The target is a type II toxin-antitoxin system RelE/ParE family toxin from Bacteroidota.

Target sequence: MYSLNIRLLAKEDIQEIVDYYDEKVPTVTDKFLTALFSDIELLKKNPLLFEKKYRDTRVRFMKHFPFGVHYRLVNNKVEILAVLHTSRNPKIWEER

Starting nanobody, numbered sequentially along the chain: EVQLVESGGGLVQAGGSLRLSCVASGITIGDNVMAWYRQPPGNERDWVATIADNIELYADSVKGRFTVSRDNAKNTLYLQMNSLEPEDTATYYCWDFTNKIWGQGTLVTVSS

The predicted pose of the binder on its target:
Amino acid sequence: MYSLNIRLLAKEDIQEIVDYYDEKVPTVTDKFLTALFSDIELLKKNPLLFEKKYRDTRVRFMKHFPFGVHYRLVNNKVEILAVLHTSRNPKIWEER
Amino acid sequence: EVQLVESGGGLVQAGGSLRLSCVASGITIGDNVMAWYRQPPGNERDWVATIADNIELYADSVKGRFTVSRDNAKNTLYLQMNSLEPEDTATYYCWDFTNKIWGQGTLVTVSS
């Protein structure tokens, strides 16, 4: 199992999503966090499971939520770079 | 035996502070994704805070007042609760996302 590093911008992404659900549909917040961290645990076990999408960055598209978890394997760490809505412009991905 | 045991709950006046502890035994919490939840009387269990590696996430209702942390040497998760309000009254539970284990809970009562 690889160690984890969630970068500051990814933390801000996650907090924004949580804030949105807490305001709009609070019962969904727990489901989102459970799904997100289940996906992150999968990445810690098998970070090569998903293909590279740009540069060395890979994306896990969440099954039941409209977000992708953008990550890299760096020095035996799974680095979470971003959690972005799947409809966002791909140029935004490359700036992260 | 594998368990999470919360402590530090009690009766406190509004504006006061408490620090909750969650001691793990039979497992090592290490870098696990850990969380605090609370169940107000007669209500569903609500998410409070999560700690994952180097980040902390907070429910809007506690942001700026509560701080989640951990001490891996003591195998313990903490919740520092400041500026407590009567709405914070609940049974507080710790949760290990990695091992999928709940603690037994500790009651916090905030009087006005």
């Amino acid at each position: 199992m690889y160690s984890l590093n969630i970068r500051l911008l990814a933390k801000e992404d996650i907090q924004e999503i949580v804030d949105y659900y807490d305001e709009k549909v609070p019962t969904v917040t727990d489901k989102f966090l459970t799904a997100l961290f289940s996906d992150i645990e999968l990445l810690k076990k098998n970070p090569l499971l998903f293909e590279k999408k740009y540069r060395d960055t890979r994306v896990r598209f969440m099954k039941h939520f409209p977000f992708g978890v953008h990550y890299r394997l760096v020095n035996n760490k799974v680095e979470i770079l971003a959690v972005l809505h799947t409809s966002r412009n791909p140029k935004i991905w490359e700036e992260r | 035996e594998v368990q999470l045991v919360e402590s530090g709950g009690g009766l406190v006046q509004a504006g006061g502070s408490l620090r909750l502890s969650c001691v793990a035994s039979g497992i090592t919490i290490g870098d696990n994704v850990m969380a605090w939840y609370r169940q107000p009387p007669g209500n569903e269990r609500d998410w409070v805070a999560t700690i994952a590696d180097n980040i902390e996430l907070y429910a809007d209702s506690v942001k700026g007042r509560f701080t989640v942390s951990r001490d891996n040497a003591k195998n313990t998760l903490y919740l520092q609760m400041n500026s407590l309000e009567p709405e914070d009254t609940a049974t507080y539970y710790c949760w290990d996302f990695t091992n999928k284990i709940w603690g037994q809970g500790t009651l916090v009562t905030v009087s006005s």

All structures and binding changes described here were computed, and none was checked by measurement.

The first variant changed the nanobody's aspartate 31 to proline, in CDR1, where the aspartate only grazed the target's Lys44. Its affinity was estimated to be close to that of the starting design, which remained the current lead. The proline's backbone formed a hydrogen bond with Lys44, apparently too little to shift the balance.

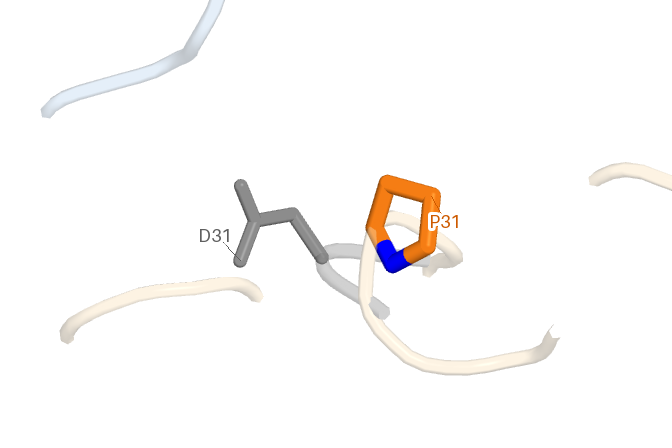
Aspartate 31 to proline, with the old side chain gray and the new one orange; target residues are blue in the close-ups, though none is near enough to be drawn here. Here and below, any dashes link polar atoms that lie close in one sampled model; the text counts only contacts that most of the models share.

Next came leucine 57 to proline in CDR2. The leucine lay against the target's Lys11, Ile14, Gln15 and Phe37. The interface was predicted to bind far worse, and the swap was dropped. No reliable complex emerged. Proline has less reach than leucine and constrains the backbone, so it may have both emptied a greasy contact and distorted the loop.

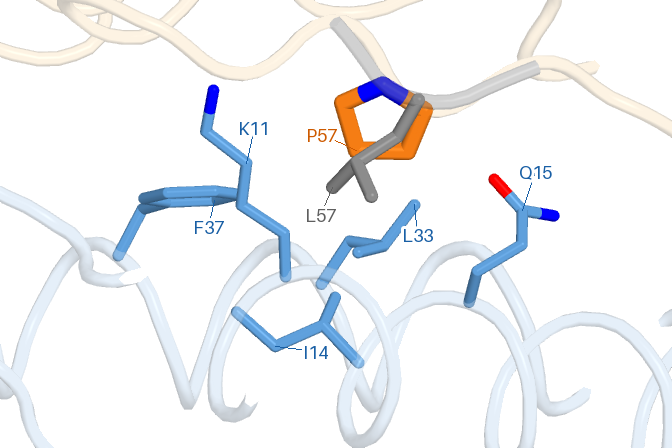
Leucine 57 to proline, with the target's Lys11, Ile14, Gln15, Leu33 and Phe37.

Two CDR3 swaps came together, phenylalanine 97 to aspartate and threonine 98 to asparagine. The phenylalanine rested on the target's Thr34 and Phe37, and the threonine hydrogen-bonded to its Glu41. With both made, recognition was expected to improve, and this variant became the current lead.

The new residues only brushed Thr34 and Glu41, and the added contacts appeared in CDR2. The nanobody's Asp53 formed a salt bridge with the target's Lys44, while its Ile55 reached Ile14 and Phe37. A less bulky CDR3 may have let the neighboring loop settle in, though neither swap could be credited alone.

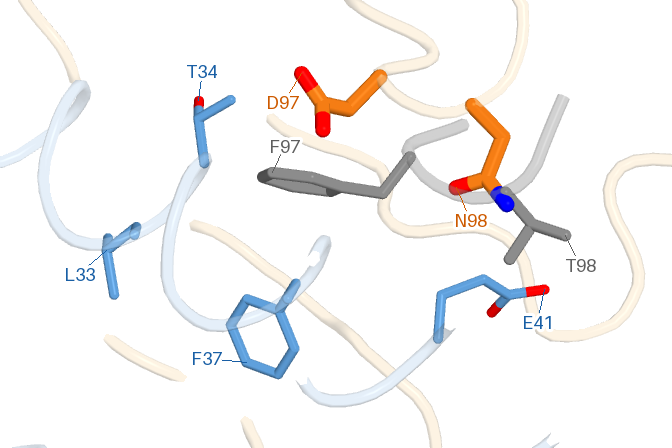
Phenylalanine 97 to aspartate and threonine 98 to asparagine, with the target's Leu33, Thr34, Phe37 and Glu41.

In CDR2, another variant changed isoleucine 55 to arginine. The isoleucine sat among the target's Ile6, Lys11, Ile14 and Phe37. Affinity was estimated to be far lower than the current lead's, and the isoleucine stayed. The variant could not be placed with confidence. A long, charged side chain probably fit poorly in such hydrophobic surroundings, especially beside the positive Lys11.

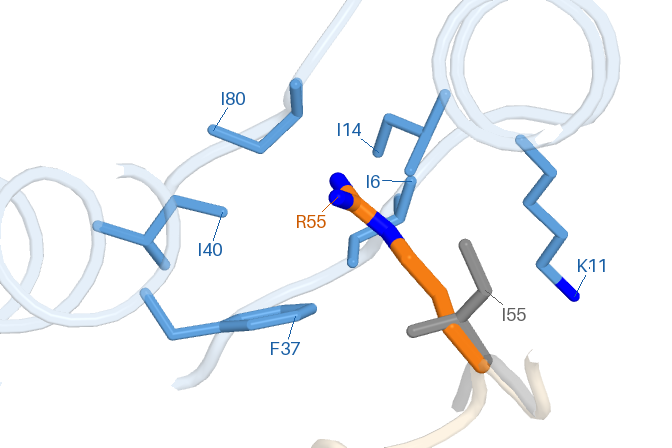
Isoleucine 55 to arginine, laid onto the earlier design's pose, with the target's Ile6, Lys11, Ile14, Phe37, Ile40 and Ile80.

Glycine 30 to serine altered a CDR1 position that had no lasting contact with the target. This interface was predicted to bind better, and the serine joined the current lead. It made no lasting contact either, so contacts did not explain the gain. Serine allows fewer backbone shapes than glycine and might have steadied the loop.

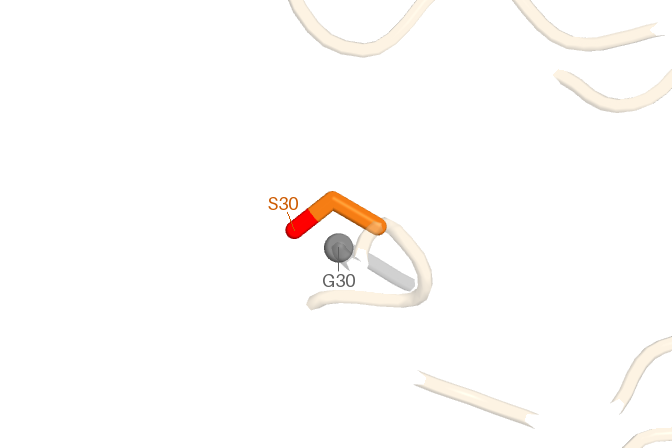
Glycine 30 to serine, with no target residue near enough to be drawn.

The next swap was asparagine 54 to valine in CDR2. The asparagine hydrogen-bonded to the target's Asn5 and to the backbone of Ile6, leaned on Ile6, and used its own backbone to bond with Lys11. Recognition was expected to deteriorate sharply, so the current lead stood.

Valine kept only a faint touch on Lys11, and the salt bridge from the nanobody's Asp53 to Lys44 disappeared too. The asparagine's amide had likely fastened the loop to the target's strand, something a hydrocarbon side chain cannot do through hydrogen bonds.

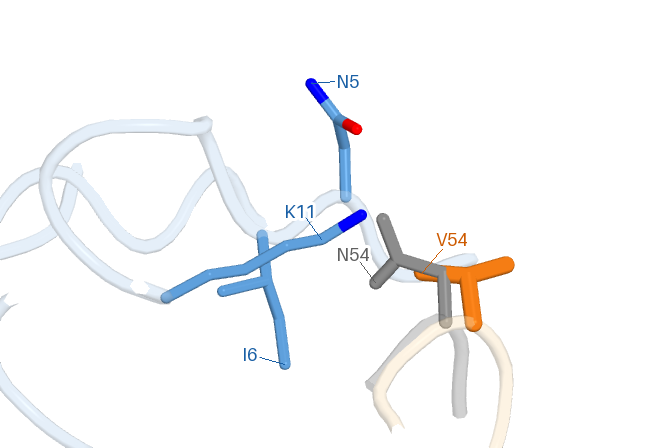
Asparagine 54 to valine, with the target's Asn5, Ile6 and Lys11.

One variant combined serine 30 to glycine with isoleucine 55 to leucine. The serine was clear of the target, whereas the isoleucine touched its Ile6, Lys11, Ile14 and Phe37. Estimated affinity fell far below the current lead's, and neither swap was kept.

Leucine reached the same residues, but its neighbors lost contacts: Asp53 with the target's Lys44, Asn54 its packing against Ile6, and Leu57 with Phe37. Leucine branches farther from the backbone than isoleucine and may have nudged the loop. The variant also undid the helpful serine, however, so the blame could not be divided.

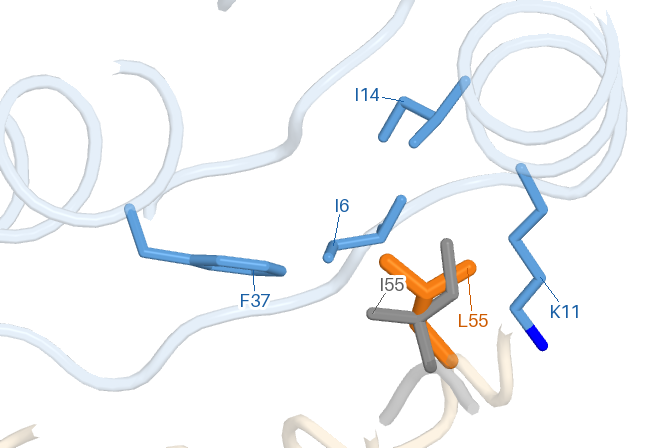
Isoleucine 55 to leucine, with the target's Ile6, Lys11, Ile14 and Phe37.

Leucine 57 to tyrosine was then paired with tyrosine 58 to leucine, both in CDR2. In the current lead, the leucine nestled against the target's Ile14, Gln15, Leu33 and Phe37, and the tyrosine skimmed Gln15, Val18 and Asp22. The interface was predicted to bind much worse, and the pair was discarded. With no dependable structure to inspect, either swap could have been responsible.

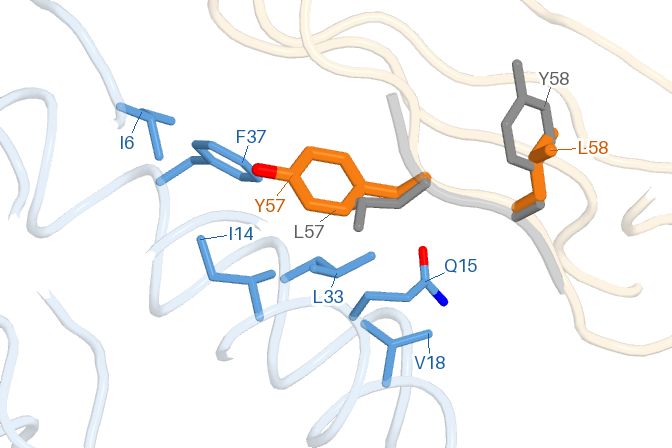
Leucine 57 to tyrosine and tyrosine 58 to leucine, laid onto the earlier design's pose, with the target's Ile6, Ile14, Gln15, Val18, Leu33 and Phe37.

Leucine 57 to tyrosine was also made alone, replacing the same contacts with the target's helices. Recognition was again expected to deteriorate severely, and the leucine stayed. No trustworthy complex formed, showing that this swap was enough to do the damage in the model. The space between the helices probably suited a compact aliphatic group better than a long, rigid ring with a polar tip.

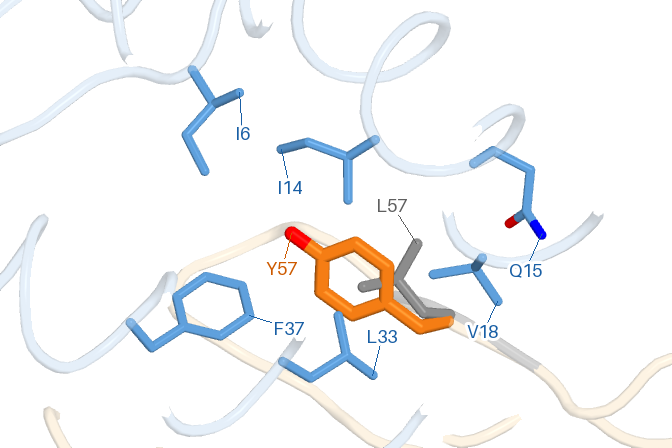
Leucine 57 to tyrosine alone, laid onto the earlier design's pose, with the target's Ile6, Ile14, Gln15, Val18, Leu33 and Phe37.

Aspartate 53 to glutamate arrived with tyrosine 58 to serine. The aspartate touched the target's Leu4 and paired with its Lys44, while the tyrosine lightly met Gln15, Val18 and Asp22. Affinity was estimated to be lower than the current lead's, and both swaps were left behind.

Glutamate lost the salt bridge and just grazed Leu4, and serine was in slight contact with Val18 and Asp22. The nanobody's Asp60 came to rest on Asp22, but its Asn54 no longer leaned on Ile6. The longer acid may have misplaced its charge, although the serine could also have contributed.

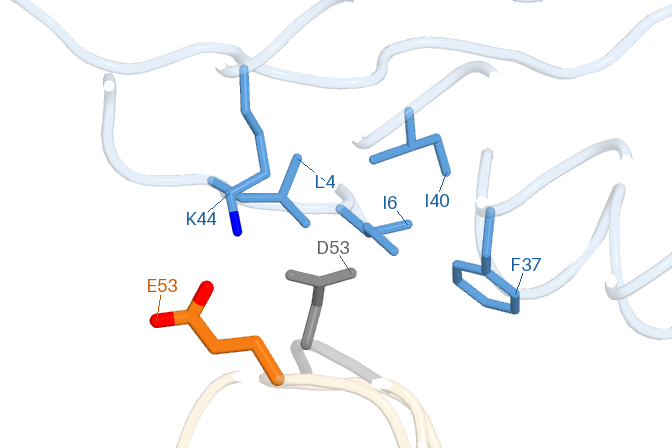
Aspartate 53 to glutamate, with the target's Leu4, Ile6, Phe37, Ile40 and Lys44.

The same position then went from aspartate 53 to phenylalanine, replacing the residue that touched the target's Leu4 and bridged to Lys44. The interface was predicted to bind better, making this the current lead.

The ring spread across the target's Leu4, Ile6, Phe37, Ile40 and Glu41, and the nanobody's Asn98 gained a hydrogen bond to Glu41. Covering this largely hydrophobic patch probably paid more than the salt bridge had, since charged groups must give up favorable contacts with water in order to pair.

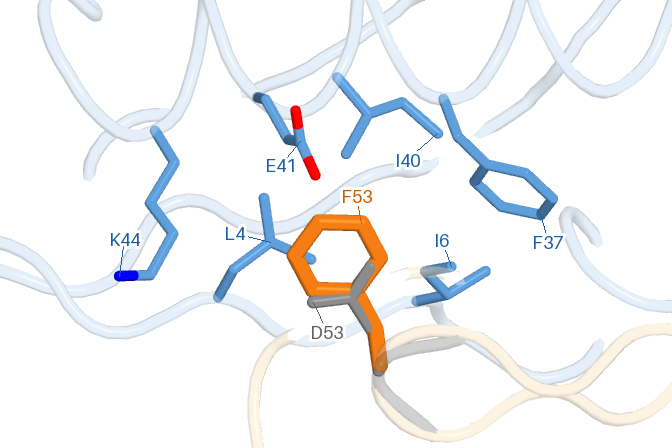
Aspartate 53 to phenylalanine, with the target's Leu4, Ile6, Phe37, Ile40, Glu41 and Lys44.

Alanine 52 to leucine and tyrosine 58 to lysine followed, both in CDR2. The alanine sat against the target's Phe37, and the tyrosine skimmed Gln15, Val18 and Asp22. Recognition was expected to deteriorate greatly, so neither was carried forward. The complex could not be modeled reliably. Leucine may have been too large for the gap beside Phe37, but its effect could not be separated from the lysine's.

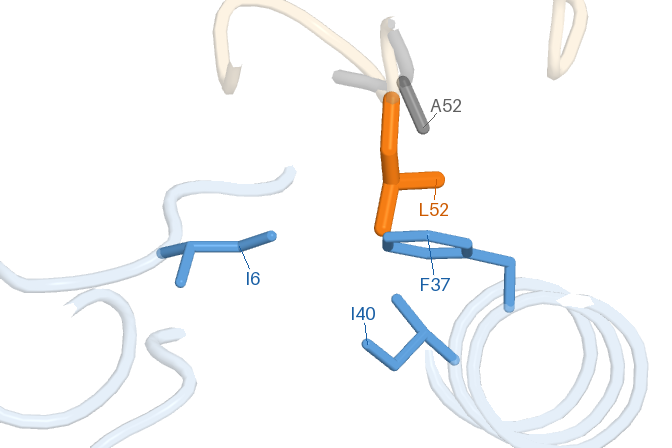
Alanine 52 to leucine, laid onto the earlier design's pose, with the target's Ile6, Phe37 and Ile40.

In CDR3, aspartate 97 to tryptophan replaced a residue that by now rested on the target's Thr34 and hydrogen-bonded to it. The variant's estimated affinity was lower than the current lead's, and the aspartate was retained.

Tryptophan covered Thr34, Phe37, Ser38 and Glu41 but lacked the hydrogen bond. Elsewhere, the nanobody's Asn54 settled against Asn5 and its Tyr58 made a backbone bond to Gln15. Against that, Trp47 lost the target's Asp30, Asn54 lost its bond to Lys11, and Ile55 lost Ile14. As perhaps with the original phenylalanine, a big ring here seemed to win local contact at the expense of the fit of CDR2.

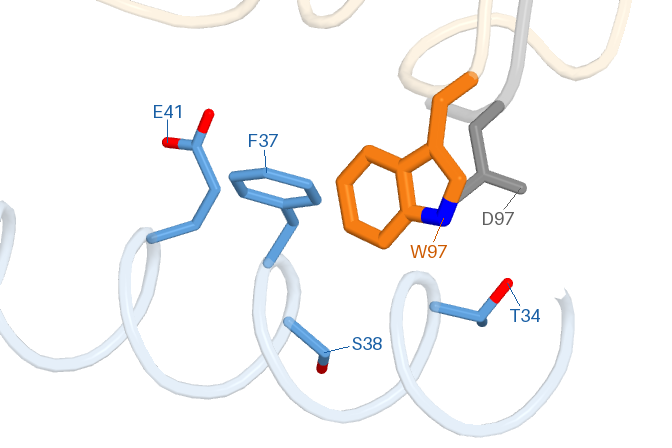
Aspartate 97 to tryptophan, with the target's Thr34, Phe37, Ser38 and Glu41.

Another variant joined phenylalanine 53 to asparagine with leucine 57 to alanine. The phenylalanine covered the target's Leu4, Ile6, Phe37, Ile40 and Glu41, and the leucine met Ile14, Gln15, Leu33 and Phe37. The interface was predicted to bind far worse, leaving the current lead in place. No convincing arrangement was found. Both swaps removed hydrophobic surface from around Phe37, a plausible cause, though their shares were unknown.

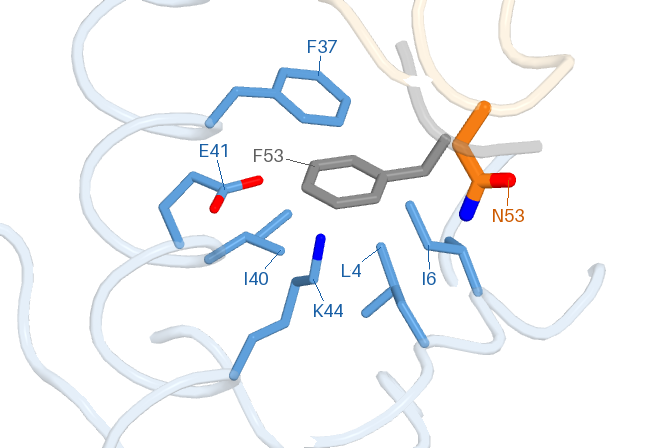
Phenylalanine 53 to asparagine, with the target's Leu4, Ile6, Phe37, Ile40, Glu41 and Lys44.

Phenylalanine 53 to isoleucine came with isoleucine 55 to glutamate. The old side chains both touched the target's Ile6 and Phe37, with the ring extending to Leu4, Ile40 and Glu41, and the isoleucine to Lys11 and Ile14. Recognition was expected to deteriorate steeply, and the pair was rejected. The binding position became uncertain. Burying a charge at 55 was a likely problem, as with arginine, but the loss of the ring could also have mattered.

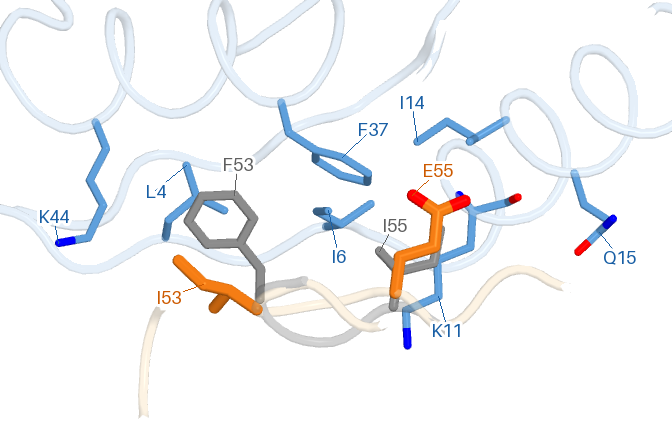
Phenylalanine 53 to isoleucine and isoleucine 55 to glutamate, laid onto the earlier design's pose, with the target's Leu4, Ile6, Lys11, Ile14, Gln15, Phe37 and Lys44.

Isoleucine 55 to asparagine put a neutral amide where the isoleucine met the target's Ile6, Lys11, Ile14 and Phe37. Affinity was estimated to be far below the current lead's, and the swap was set aside.

Asparagine kept only the Lys11 contact. Farther off, the nanobody's Tyr37 lost its hydrogen bond to the target's Asp30, and its Asp97 let go of Thr34. Even an uncharged polar group seemed unsuited to this spot, whose packing may have helped position the whole nanobody.

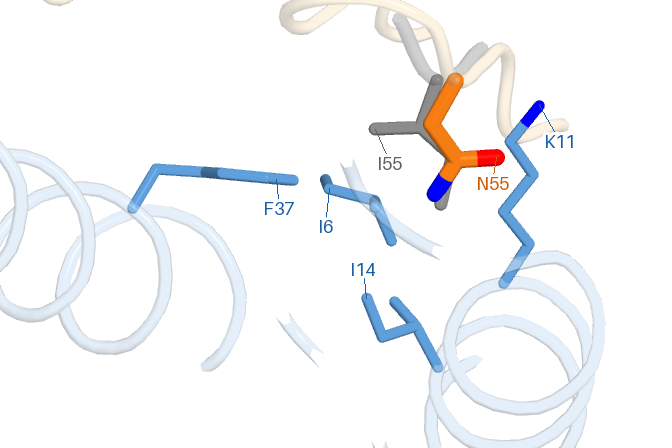
Isoleucine 55 to asparagine, with the target's Ile6, Lys11, Ile14 and Phe37.

Isoleucine 55 to glutamine was combined with leucine 57 to methionine. The original residues shared the target's Ile14 and Phe37, with the isoleucine also touching Ile6 and Lys11, and the leucine Gln15 and Leu33. The interface was predicted to bind much worse, and the current lead held. The model offered no firm placement. Methionine is a fairly mild substitute for leucine, so the polar glutamine was the stronger suspect, though neither was tried alone.

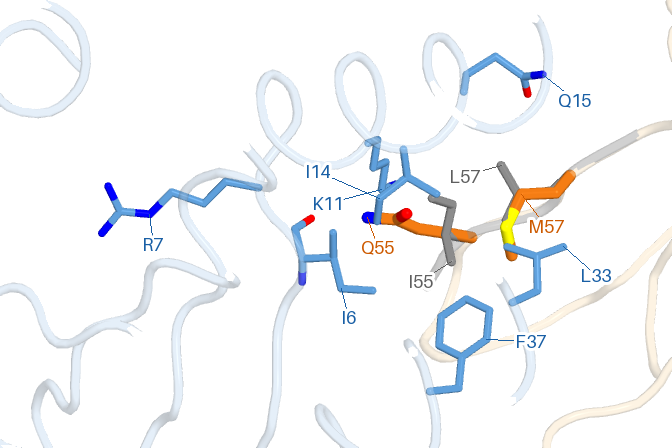
Isoleucine 55 to glutamine and leucine 57 to methionine, laid onto the earlier design's pose, with the target's Ile6, Arg7, Lys11, Ile14, Gln15, Leu33 and Phe37.

Aspartate 97 to glutamate lengthened the CDR3 side chain that touched and hydrogen-bonded to the target's Thr34. Recognition was expected to continue essentially unaltered, so the aspartate stayed. Glutamate made the same contacts, suggesting that this position had room for a slightly longer acid.

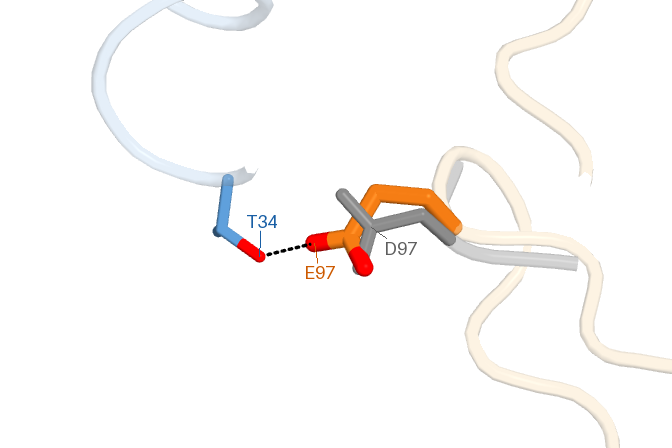
Aspartate 97 to glutamate, with the target's Thr34.

The best design overall carried glycine 30 to serine, aspartate 53 to phenylalanine, phenylalanine 97 to aspartate and threonine 98 to asparagine. It was predicted to bind far better than the starting nanobody, with a confidently modeled interface.

Final sequence: EVQLVESGGGLVQAGGSLRLSCVASGITISDNVMAWYRQPPGNERDWVATIAFNIELYADSVKGRFTVSRDNAKNTLYLQMNSLEPEDTATYYCWDDNNKIWGQGTLVTVSS

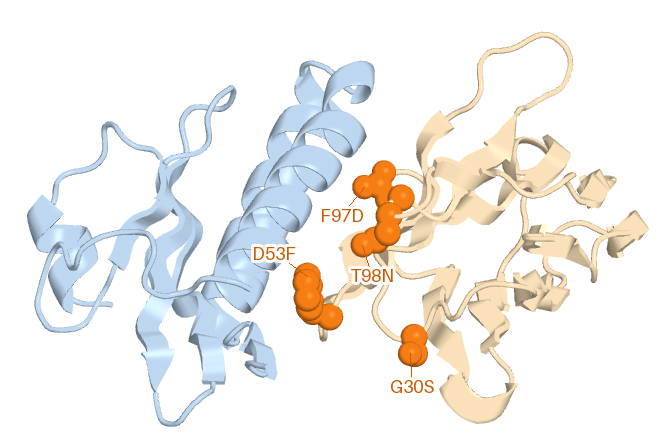
The whole final complex, with the target pale blue, the nanobody pale orange and the side chains that differ from the start as orange spheres.

For this target, the predictions favor hydrophobic side chains fitted closely around its Phe37. CDR2 supplied most of them: an aromatic ring at 53 toward the target's Leu4, Ile6 and Ile40, isoleucine at 55 between Ile6 and Ile14, and leucine at 57 toward Ile14 and Leu33. The nanobody's small Ala52 and its Val33 also met Phe37, while Asn54 supplied hydrogen bonds to the target's strand at Asn5 and Ile6.

Around that core, the predictions favor modest polar residues in CDR3, with either acid at 97 for the target's Thr34 and asparagine at 98 for Glu41, along with serine at 30 in CDR1. The framework contributed too, though it was never varied. Trp47 lay across the target's Val18, Thr29, Asp30 and Leu33, Tyr37 bonded to Asp30, the backbone of Asp60 bonded to Asp22, and Lys63 paired with Asp19.

The predictions argue against polar or charged residues at 55, proline or tyrosine at 57, giving up the amide at 54, and a bulky ring at 97. Extra hydrophobic surface looked useful only where it covered an open patch without disturbing the contacts around it.